# Side-chain recognition between a minibinder and a PH domain

The target is the PH domain of human interactor protein for cytohesin exchange factors 1.

Target sequence: HADCQGWLYKKKEKGSFLSNKWKKFWVILKGSSLYWYSNQMAEKADGFVNLPDFTVERASECKKKHAFKISHPQIKTFYFAAENVQEMNVWLNKLGSAVI

Starting binder sequence: MSEEEREAASLLLEALKLKARVEGKTAKDVLRNFLVNNWDKELAEELISKIENEEDFVKYVKEVVEEEMKKYGKETLEGIRIDYKIYKELARQ

Structure prediction before any mutation:
């Protein structure tokens, strides 16, 4: 059972600058792990991250609306964006609990 | 402006013009599409509305590079190099 799930844009890490770098993933939070899938039917996650010791905050530096980030100084920063502020706030709250 | 930011801005200016030529569009339209897809539609249209000449275009391309490199660092420059290489080759054909 997921603690939170839904569609989010996730910023691609590499590639052409002029392409659209925000790809939509089905994202699942289970316990303290975050998974992203190319669609809801996918058997394998495209990626995942273990959340302990990450920080979670709005990505006010992003020009993409409703962006937020999770950061770990020894791993990396991941950027996500929700469709609206309500969904963003749900994810911030759930992720904030999960990184503790 | 750092050396990497100067390189990125120079290459992005060229890549935008090359992509515009390949696609039969204006360089301004190519920049607009980037901004709409990667920033925010309202911000994109606001920025584009300020571009009335080449000097404006250069100024705002530099600002886009600065904003993107502040956030993503060398990833931005590497992506722009990819675009330049692709569109330079396509425009040659």
């Amino acid at each position: 059972h997921a603690d939170c799930q839904g569609w989010l844009y996730k910023k691609k890490e590499k590639g052409s600058f002029l392409s659209n770098k925000w790809k939509k993933f089905w994202v699942i939070l289970k316990g303290s792990s975050l998974y992203w899938y190319s669609n809801q039917m996918a058997e394998k996650a495209d990626g995942f991250v273990n959340l302990p010791d990450f920080t979670v905050e709005r990505a006010s530096e992003c020009k993409k609306k409703h962006a937020f980030k999770i950061s770990h100084p020894q791993i990396k920063t991941f950027y996500f964006a929700a469709e609206n502020v309500q969904e963003m706030n749900v994810w911030l709250n759930k992720l904030g609990s999960a990184v503790i | 402006m750092s050396e990497e930011e100067r390189e990125a801005a120079s290459l992005l200016l060229e890549a935008l013009k090359l992509k515009a030529r390949v696609e039969g569009k204006t360089a301004k339209d190519v920049l607009r599409n980037f901004l709409v897809n990667n920033w925010d539609k309202e911000l994109a249209e606001e920025l584009i509305s300020k571009i009335e000449n080449e000097e404006d275009f250069v100024k705002y391309v530099k600002e886009v590079v600065e904003e993107e490199m502040k956030k993503y660092g060398k990833e931005t420059l590497e992506g722009i190099r990819i675009d330049y290489k692709i569109y330079k080759e396509l425009a040659r054909q």

Structures and outcomes alike are computed, so each verdict reflects a predicted interface rather than an experiment.

## Helix 2 and its neighbours

The first mutant puts threonine in place of the binder's Asn37, a swap that is expected to hurt. Either residue rests against target Asn20, so the contacts leave the loss unexplained. The parent sequence, meaning the best design so far, stays as it is.

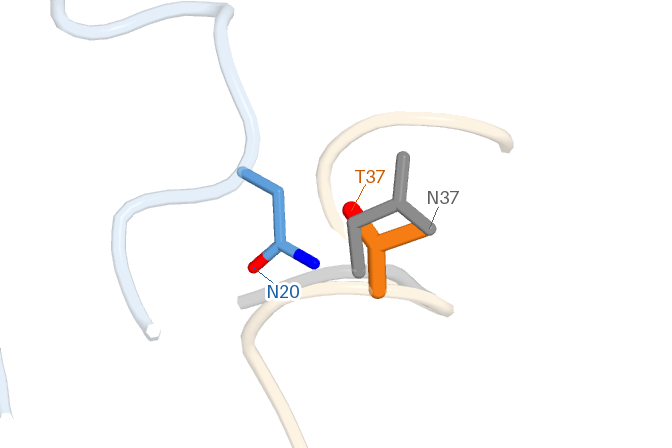
Threonine in place of Asn37 beside target Asn20, with the old side chain gray, the new one orange and the target blue. Here and below, any dashes link polar atoms that lie close in one sampled model; the text follows the consensus of the predictions, so the two can differ.

Tryptophan in place of Phe34, aspartate in place of Trp39 and tyrosine in place of Gly79 are together expected to hurt. All three positions keep their partners, and Trp34 adds a hydrogen bond to the backbone of target Phe17. However, binder Tyr72 loses its packing against target Lys11 and Tyr79, suggesting a shifted fit that cannot be traced to one swap.

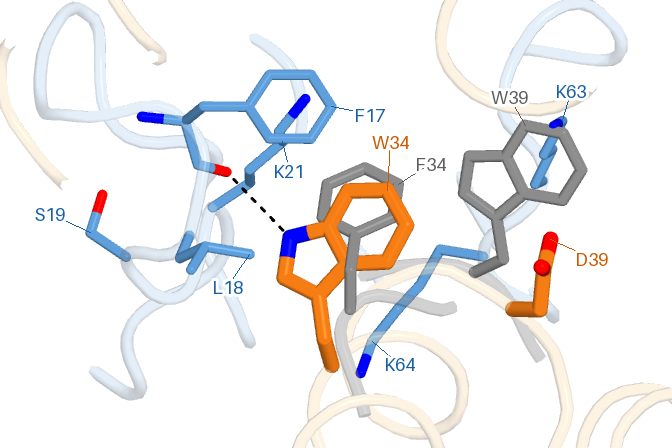
Tryptophan in place of Phe34 and aspartate in place of Trp39, with target Phe17, Leu18 and Lys63.

## The charged residues of helices 4 and 5

Arginine in place of Lys71, on helix 4, is expected to make little difference. It forms a salt bridge with target Glu61 and a hydrogen bond to target Tyr79, but gives up a bond to the Glu61 backbone and contact with neighbouring Cys62. The gains and losses may cancel.

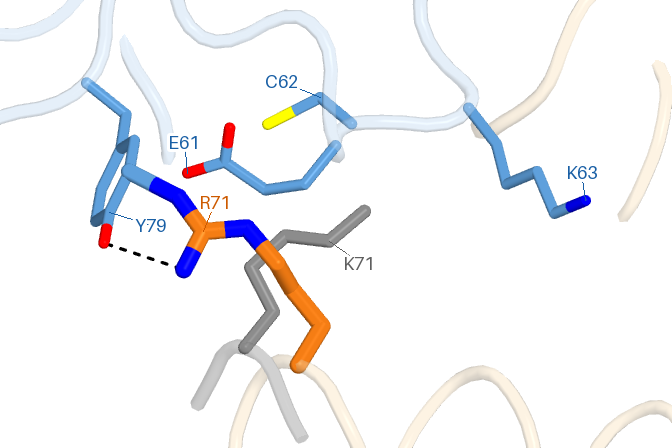
Arginine in place of Lys71, with target Glu61, Cys62, Lys63 and Tyr79.

On helix 5, arginine in place of Glu75 is expected to hurt. The glutamate pairs with target Lys11, whereas the arginine has no reliably predicted position. Reversing the charge probably turns an attraction into a repulsion.

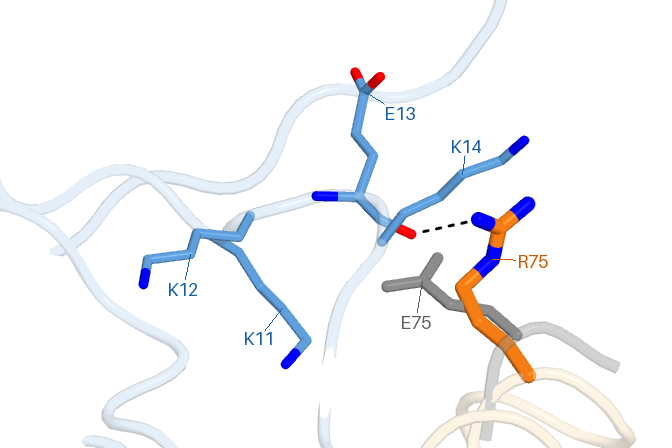
Arginine in place of Glu75, with target Lys11 through Lys14.

Aspartate in place of Glu67, on helix 4, is expected to help greatly, and this mutant becomes the parent sequence. Shorter by one methylene, aspartate keeps the salt bridge to target Lys63 without packing against it, while binder Glu68 loses its bridge to target Lys21. A less flexible acid may be easier to hold in position, though the contacts hardly account for so large a gain.

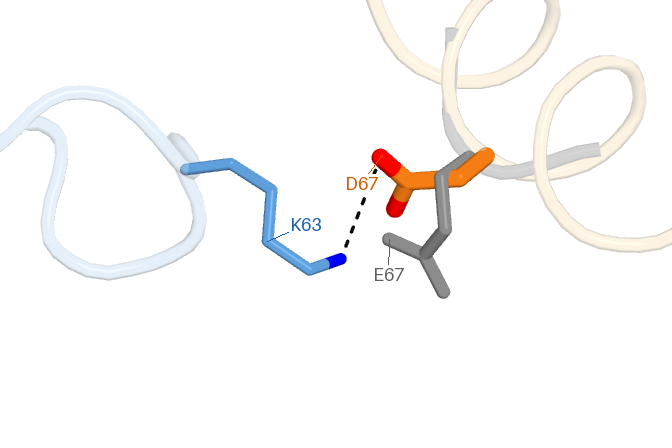
Aspartate in place of Glu67, with target Lys63.

## Helices 1 and 2

Phenylalanine in place of Leu12, on helix 1, is expected to hurt. Both side chains meet target Phe17 and Leu18, but in the mutant binder Leu16 loses touch with Leu18, and binder Asn38 loses its bond to the backbone of target Ser19. Despite new contacts with target Lys21, the larger ring may crowd this hydrophobic cluster.

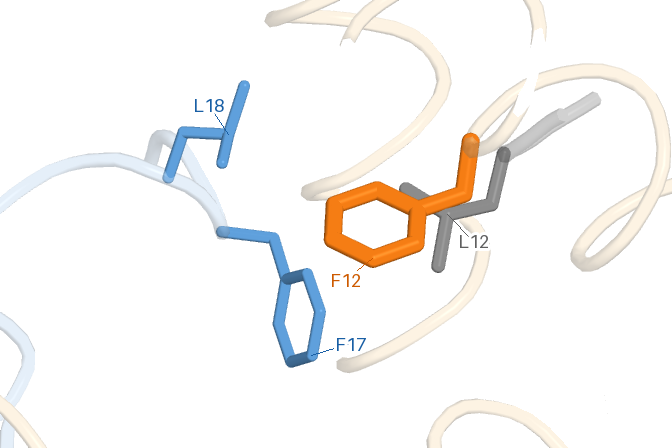
Phenylalanine in place of Leu12, with target Phe17 and Leu18.

No real change is expected from glutamate in place of Asp29. This helix 2 position keeps its charge and makes no lasting contact with the target in either form.

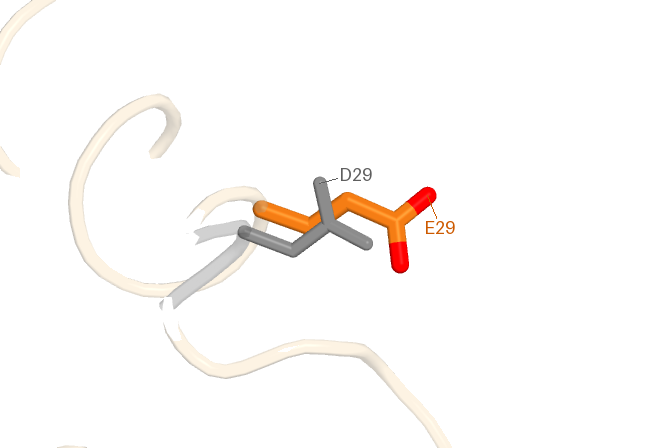
Glutamate in place of Asp29, with no target residue near enough to draw.

Further along helix 2, aspartate in place of Asn38 is expected to hurt. The asparagine hydrogen-bonds to the backbone of target Ser19 and Lys21. Aspartate, whose charged side chain cannot donate a hydrogen bond, instead pairs with target Lys11 and bonds to target Trp22. In this parent sequence, the exchange apparently falls short.

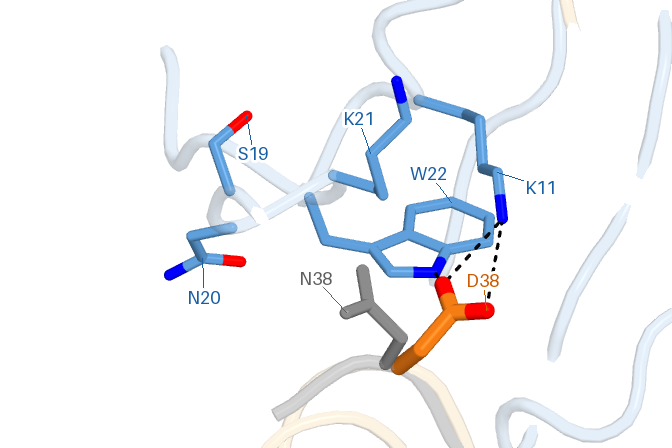
Aspartate in place of Asn38, with target Lys11, Ser19, Lys21 and Trp22.

## Around the target's strands

Aspartate in place of Asn33, proline in place of Lys41 and phenylalanine in place of Tyr72 are jointly expected to help, and all three enter the parent sequence. Positions 33 and 41, on helices 2 and 3, have no stable target contact. Phe72 on helix 4 lies against the target's strand residues Lys11 and Tyr79, as the tyrosine does. Shedding a hydroxyl or stiffening the start of helix 3 might contribute, but no swap is tested alone.

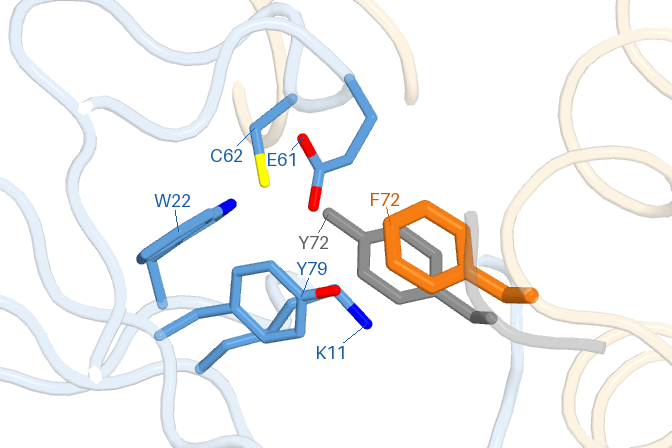
Phenylalanine in place of Tyr72, with target Lys11, Trp22, Glu61 and Tyr79.

Glutamine in place of Asn38 is expected to hurt. The longer amide bonds to the target backbone at Asn20 instead of Ser19 and Lys21, and binder Phe72 parts from target Lys11. The added length seems to put the amide out of register.

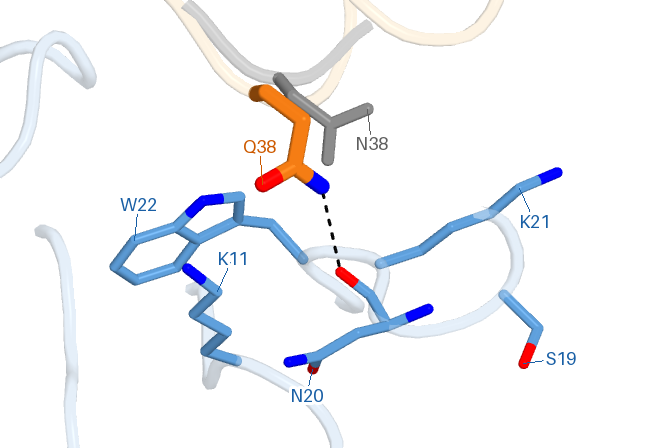
Glutamine in place of Asn38, with target Lys11 and Ser19 through Trp22.

Aspartate in place of Asn38, now in the updated parent sequence, is expected to be neutral and is not kept. The backbone bonds again give way to a bond with target Trp22, but this time the salt bridge goes to target Lys21. That pairing may compensate better, a reminder that a swap's effect can depend on the surrounding sequence.

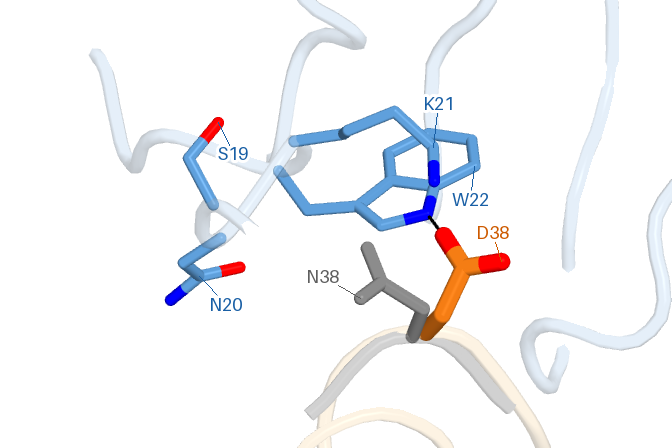
Aspartate in place of Asn38, with target Ser19 through Trp22.

## Helices 4 and 5 against the target's loops

A mutant with threonine in place of Asp67, tyrosine in place of Gly79 and tyrosine in place of Ile82 is expected to hurt severely. Threonine touches target Lys63 but cannot form the salt bridge. On helix 5, position 79 trades its backbone-to-backbone bond with target Phe17 for packing on that residue and a bond to the backbone of target Glu13, while position 82 loses target Gly15. Any of these losses could matter.

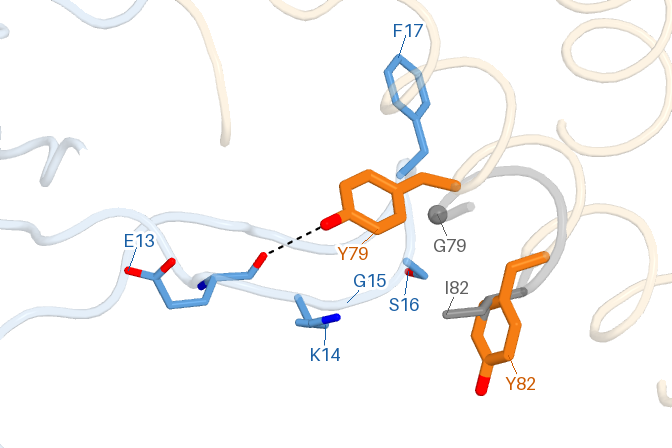
Tyrosines in place of Gly79 and Ile82, with target Glu13 through Phe17.

Asparagine in place of Lys71 is expected to help, and it joins the parent sequence. It still lies against target Glu61, although the hydrogen bond to that backbone disappears. The benefit may come from removing a positive charge near the target's Lys63, Lys64 and Lys65, which would also fit the lack of gain from arginine.

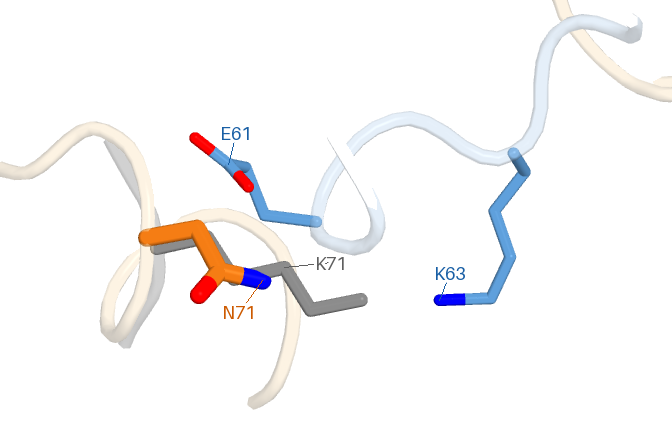
Asparagine in place of Lys71, with target Glu61 and Lys63.

## The loop after helix 2

Serine in place of Trp39 is expected to hurt. It still touches target Lys63, but binder Asp40 loses its backbone bond to that lysine, and binder Phe72 loses contact with target Lys11. A broad ring against the lysine's hydrocarbon stem may be what steadies this loop.

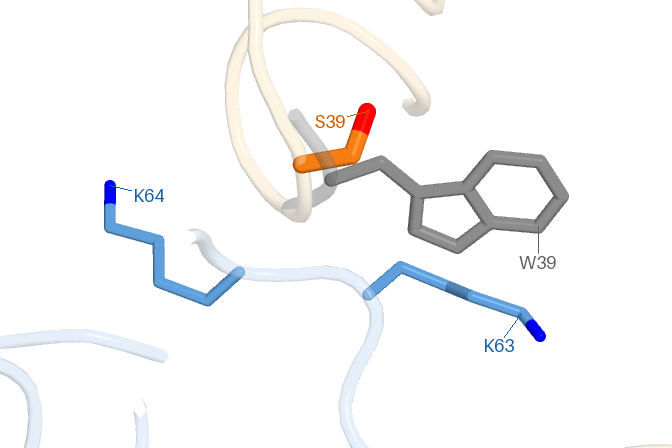
Serine in place of Trp39, with target Lys63 and Lys64.

Combining tyrosine in place of Asn38, tyrosine in place of Trp39 and tryptophan in place of Asp40 is expected to hurt a great deal. Tyr38 only grazes target Trp22, Lys63 and Lys64, forfeiting the asparagine's hydrogen bonds. Trp40 leans on target Lys63 and Lys65 but lacks the former backbone bond. New hydrogen bonds from binder positions 37 and 39 apparently cannot make up the difference.

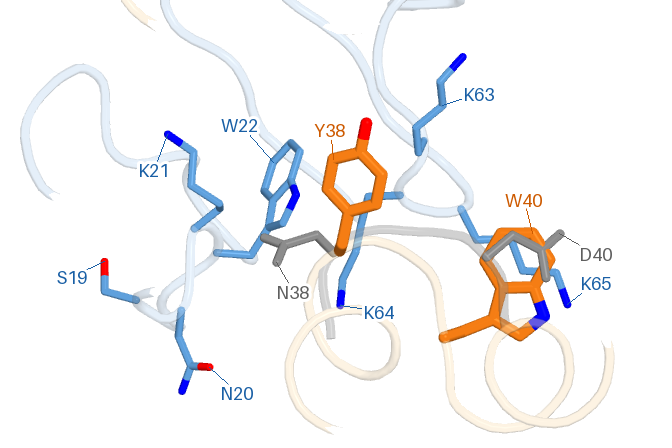
Tyrosine in place of Asn38 and tryptophan in place of Asp40, with target Ser19 through Trp22 and Lys63 through Lys65.

## The target's Phe17 loop and nearby lysines

Tryptophan in place of Phe72, glutamate in place of Gly79 and glutamine in place of Ile82 are expected to hurt as a set. Trp72 exchanges target Glu61 for Cys62, and Gln82 loses target Gly15. Glu79 keeps the backbone bond to target Phe17 and even adds a salt bridge to target Lys21. Extra bulk may strain the fit, but the contacts single out no cause.

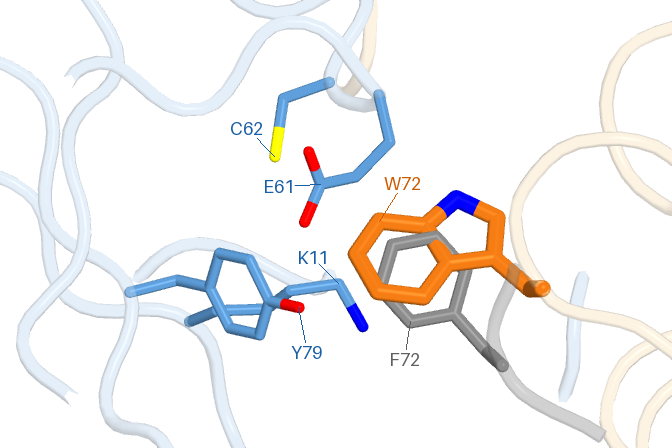
Tryptophan in place of Phe72, with target Lys11, Glu61, Cys62 and Tyr79.

With Asn71 now in the parent sequence, glutamine in place of Asn38 is again expected to hurt. It keeps the bond to the backbone of target Ser19 but merely packs against Lys21. Binder Asn37 and Phe72 also lose contacts, suggesting that the longer side chain displaces its surroundings.

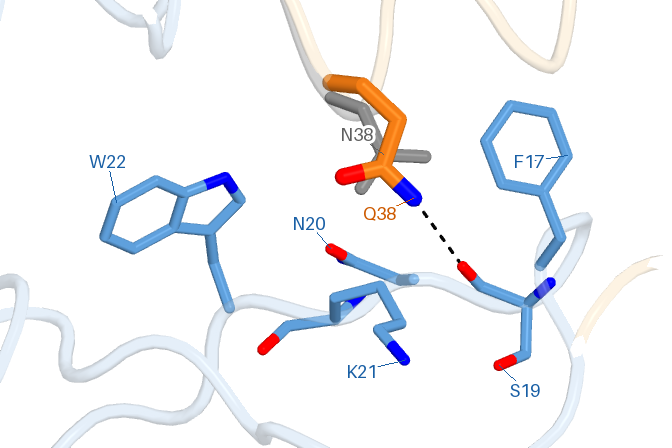
Glutamine in place of Asn38, with target Phe17 and Ser19 through Trp22.

Tyrosine in place of Trp39, on its own, is expected neither to help nor to hurt, so tryptophan stays. Either ring lies against target Lys63. This supports the value of an aromatic face here, and points to positions 38 and 40 as the likelier trouble in the earlier triple swap containing Tyr39.

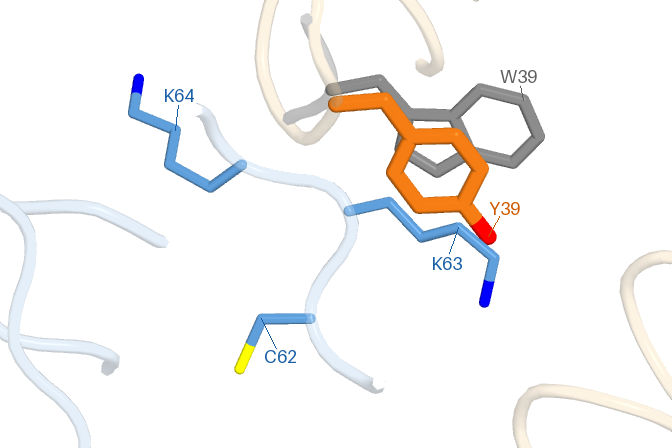
Tyrosine in place of Trp39, with target Cys62, Lys63 and Lys64.

Taken together, leucine in place of Glu5, asparagine in place of Phe34 and glutamine in place of Asn38 are expected to hurt. Position 5, on helix 1, makes no persistent target contact. Asn34 keeps target Leu18 but loses Phe17, while Gln38 bonds to the target backbone at Phe17, Ser19 and Lys21. Lost hydrophobic cover is a plausible cause, though glutamine at 38 is already unfavorable alone.

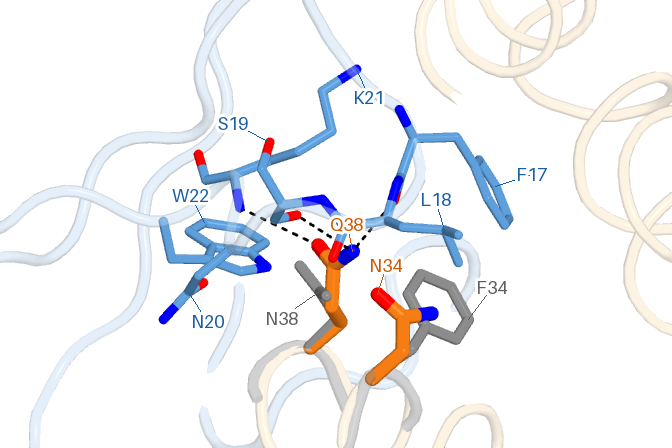
Glutamine in place of Asn38 and asparagine in place of Phe34, with target Phe17 through Trp22.

## The whole interface

The best design overall carries Asp33, Pro41, Asp67, Asn71 and Phe72. It is predicted to be far better than the start, and its interface is modelled with confidence.

Final binder sequence: MSEEEREAASLLLEALKLKARVEGKTAKDVLRDFLVNNWDPELAEELISKIENEEDFVKYVKEVVEDEMKNFGKETLEGIRIDYKIYKELARQ

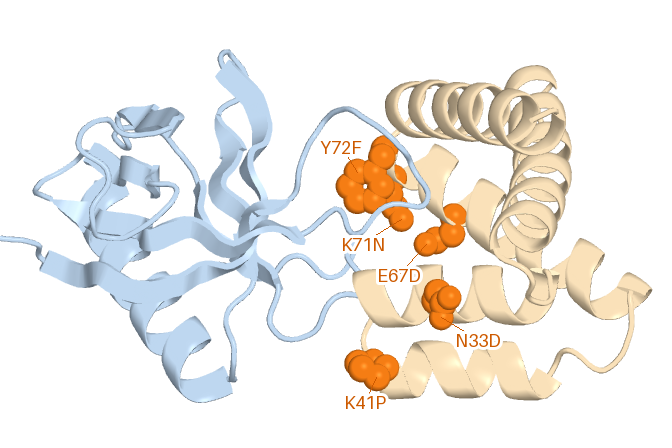
The final complex, with the target pale blue, the binder pale orange and the side chains that differ from the start as orange spheres.

The predictions favor a binder that encloses the target's Phe17 and Leu18 with hydrophobic side chains, here Leu12, Leu16, Phe34 and Ile80. Binder Gly79 and Asp83 hydrogen-bond to the same loop, and Ile82 lies along it. At binder position 38, asparagine's short amide suits the backbone of target Ser19 and Lys21, and no replacement tried improves on it.

Around target Lys63, they favor a short acid at binder position 67, an aromatic ring at 39 and neutral asparagine at 71, with Asp40 supplying a backbone bond. Phenylalanine at 72 fits against the target's strands, although its benefit is seen only alongside other swaps. The predictions argue against threonine at 37, glutamine at 38, serine at 39, phenylalanine at 12 and arginine at 75. Larger residues at 79 also merit caution, though that evidence comes only from combined swaps.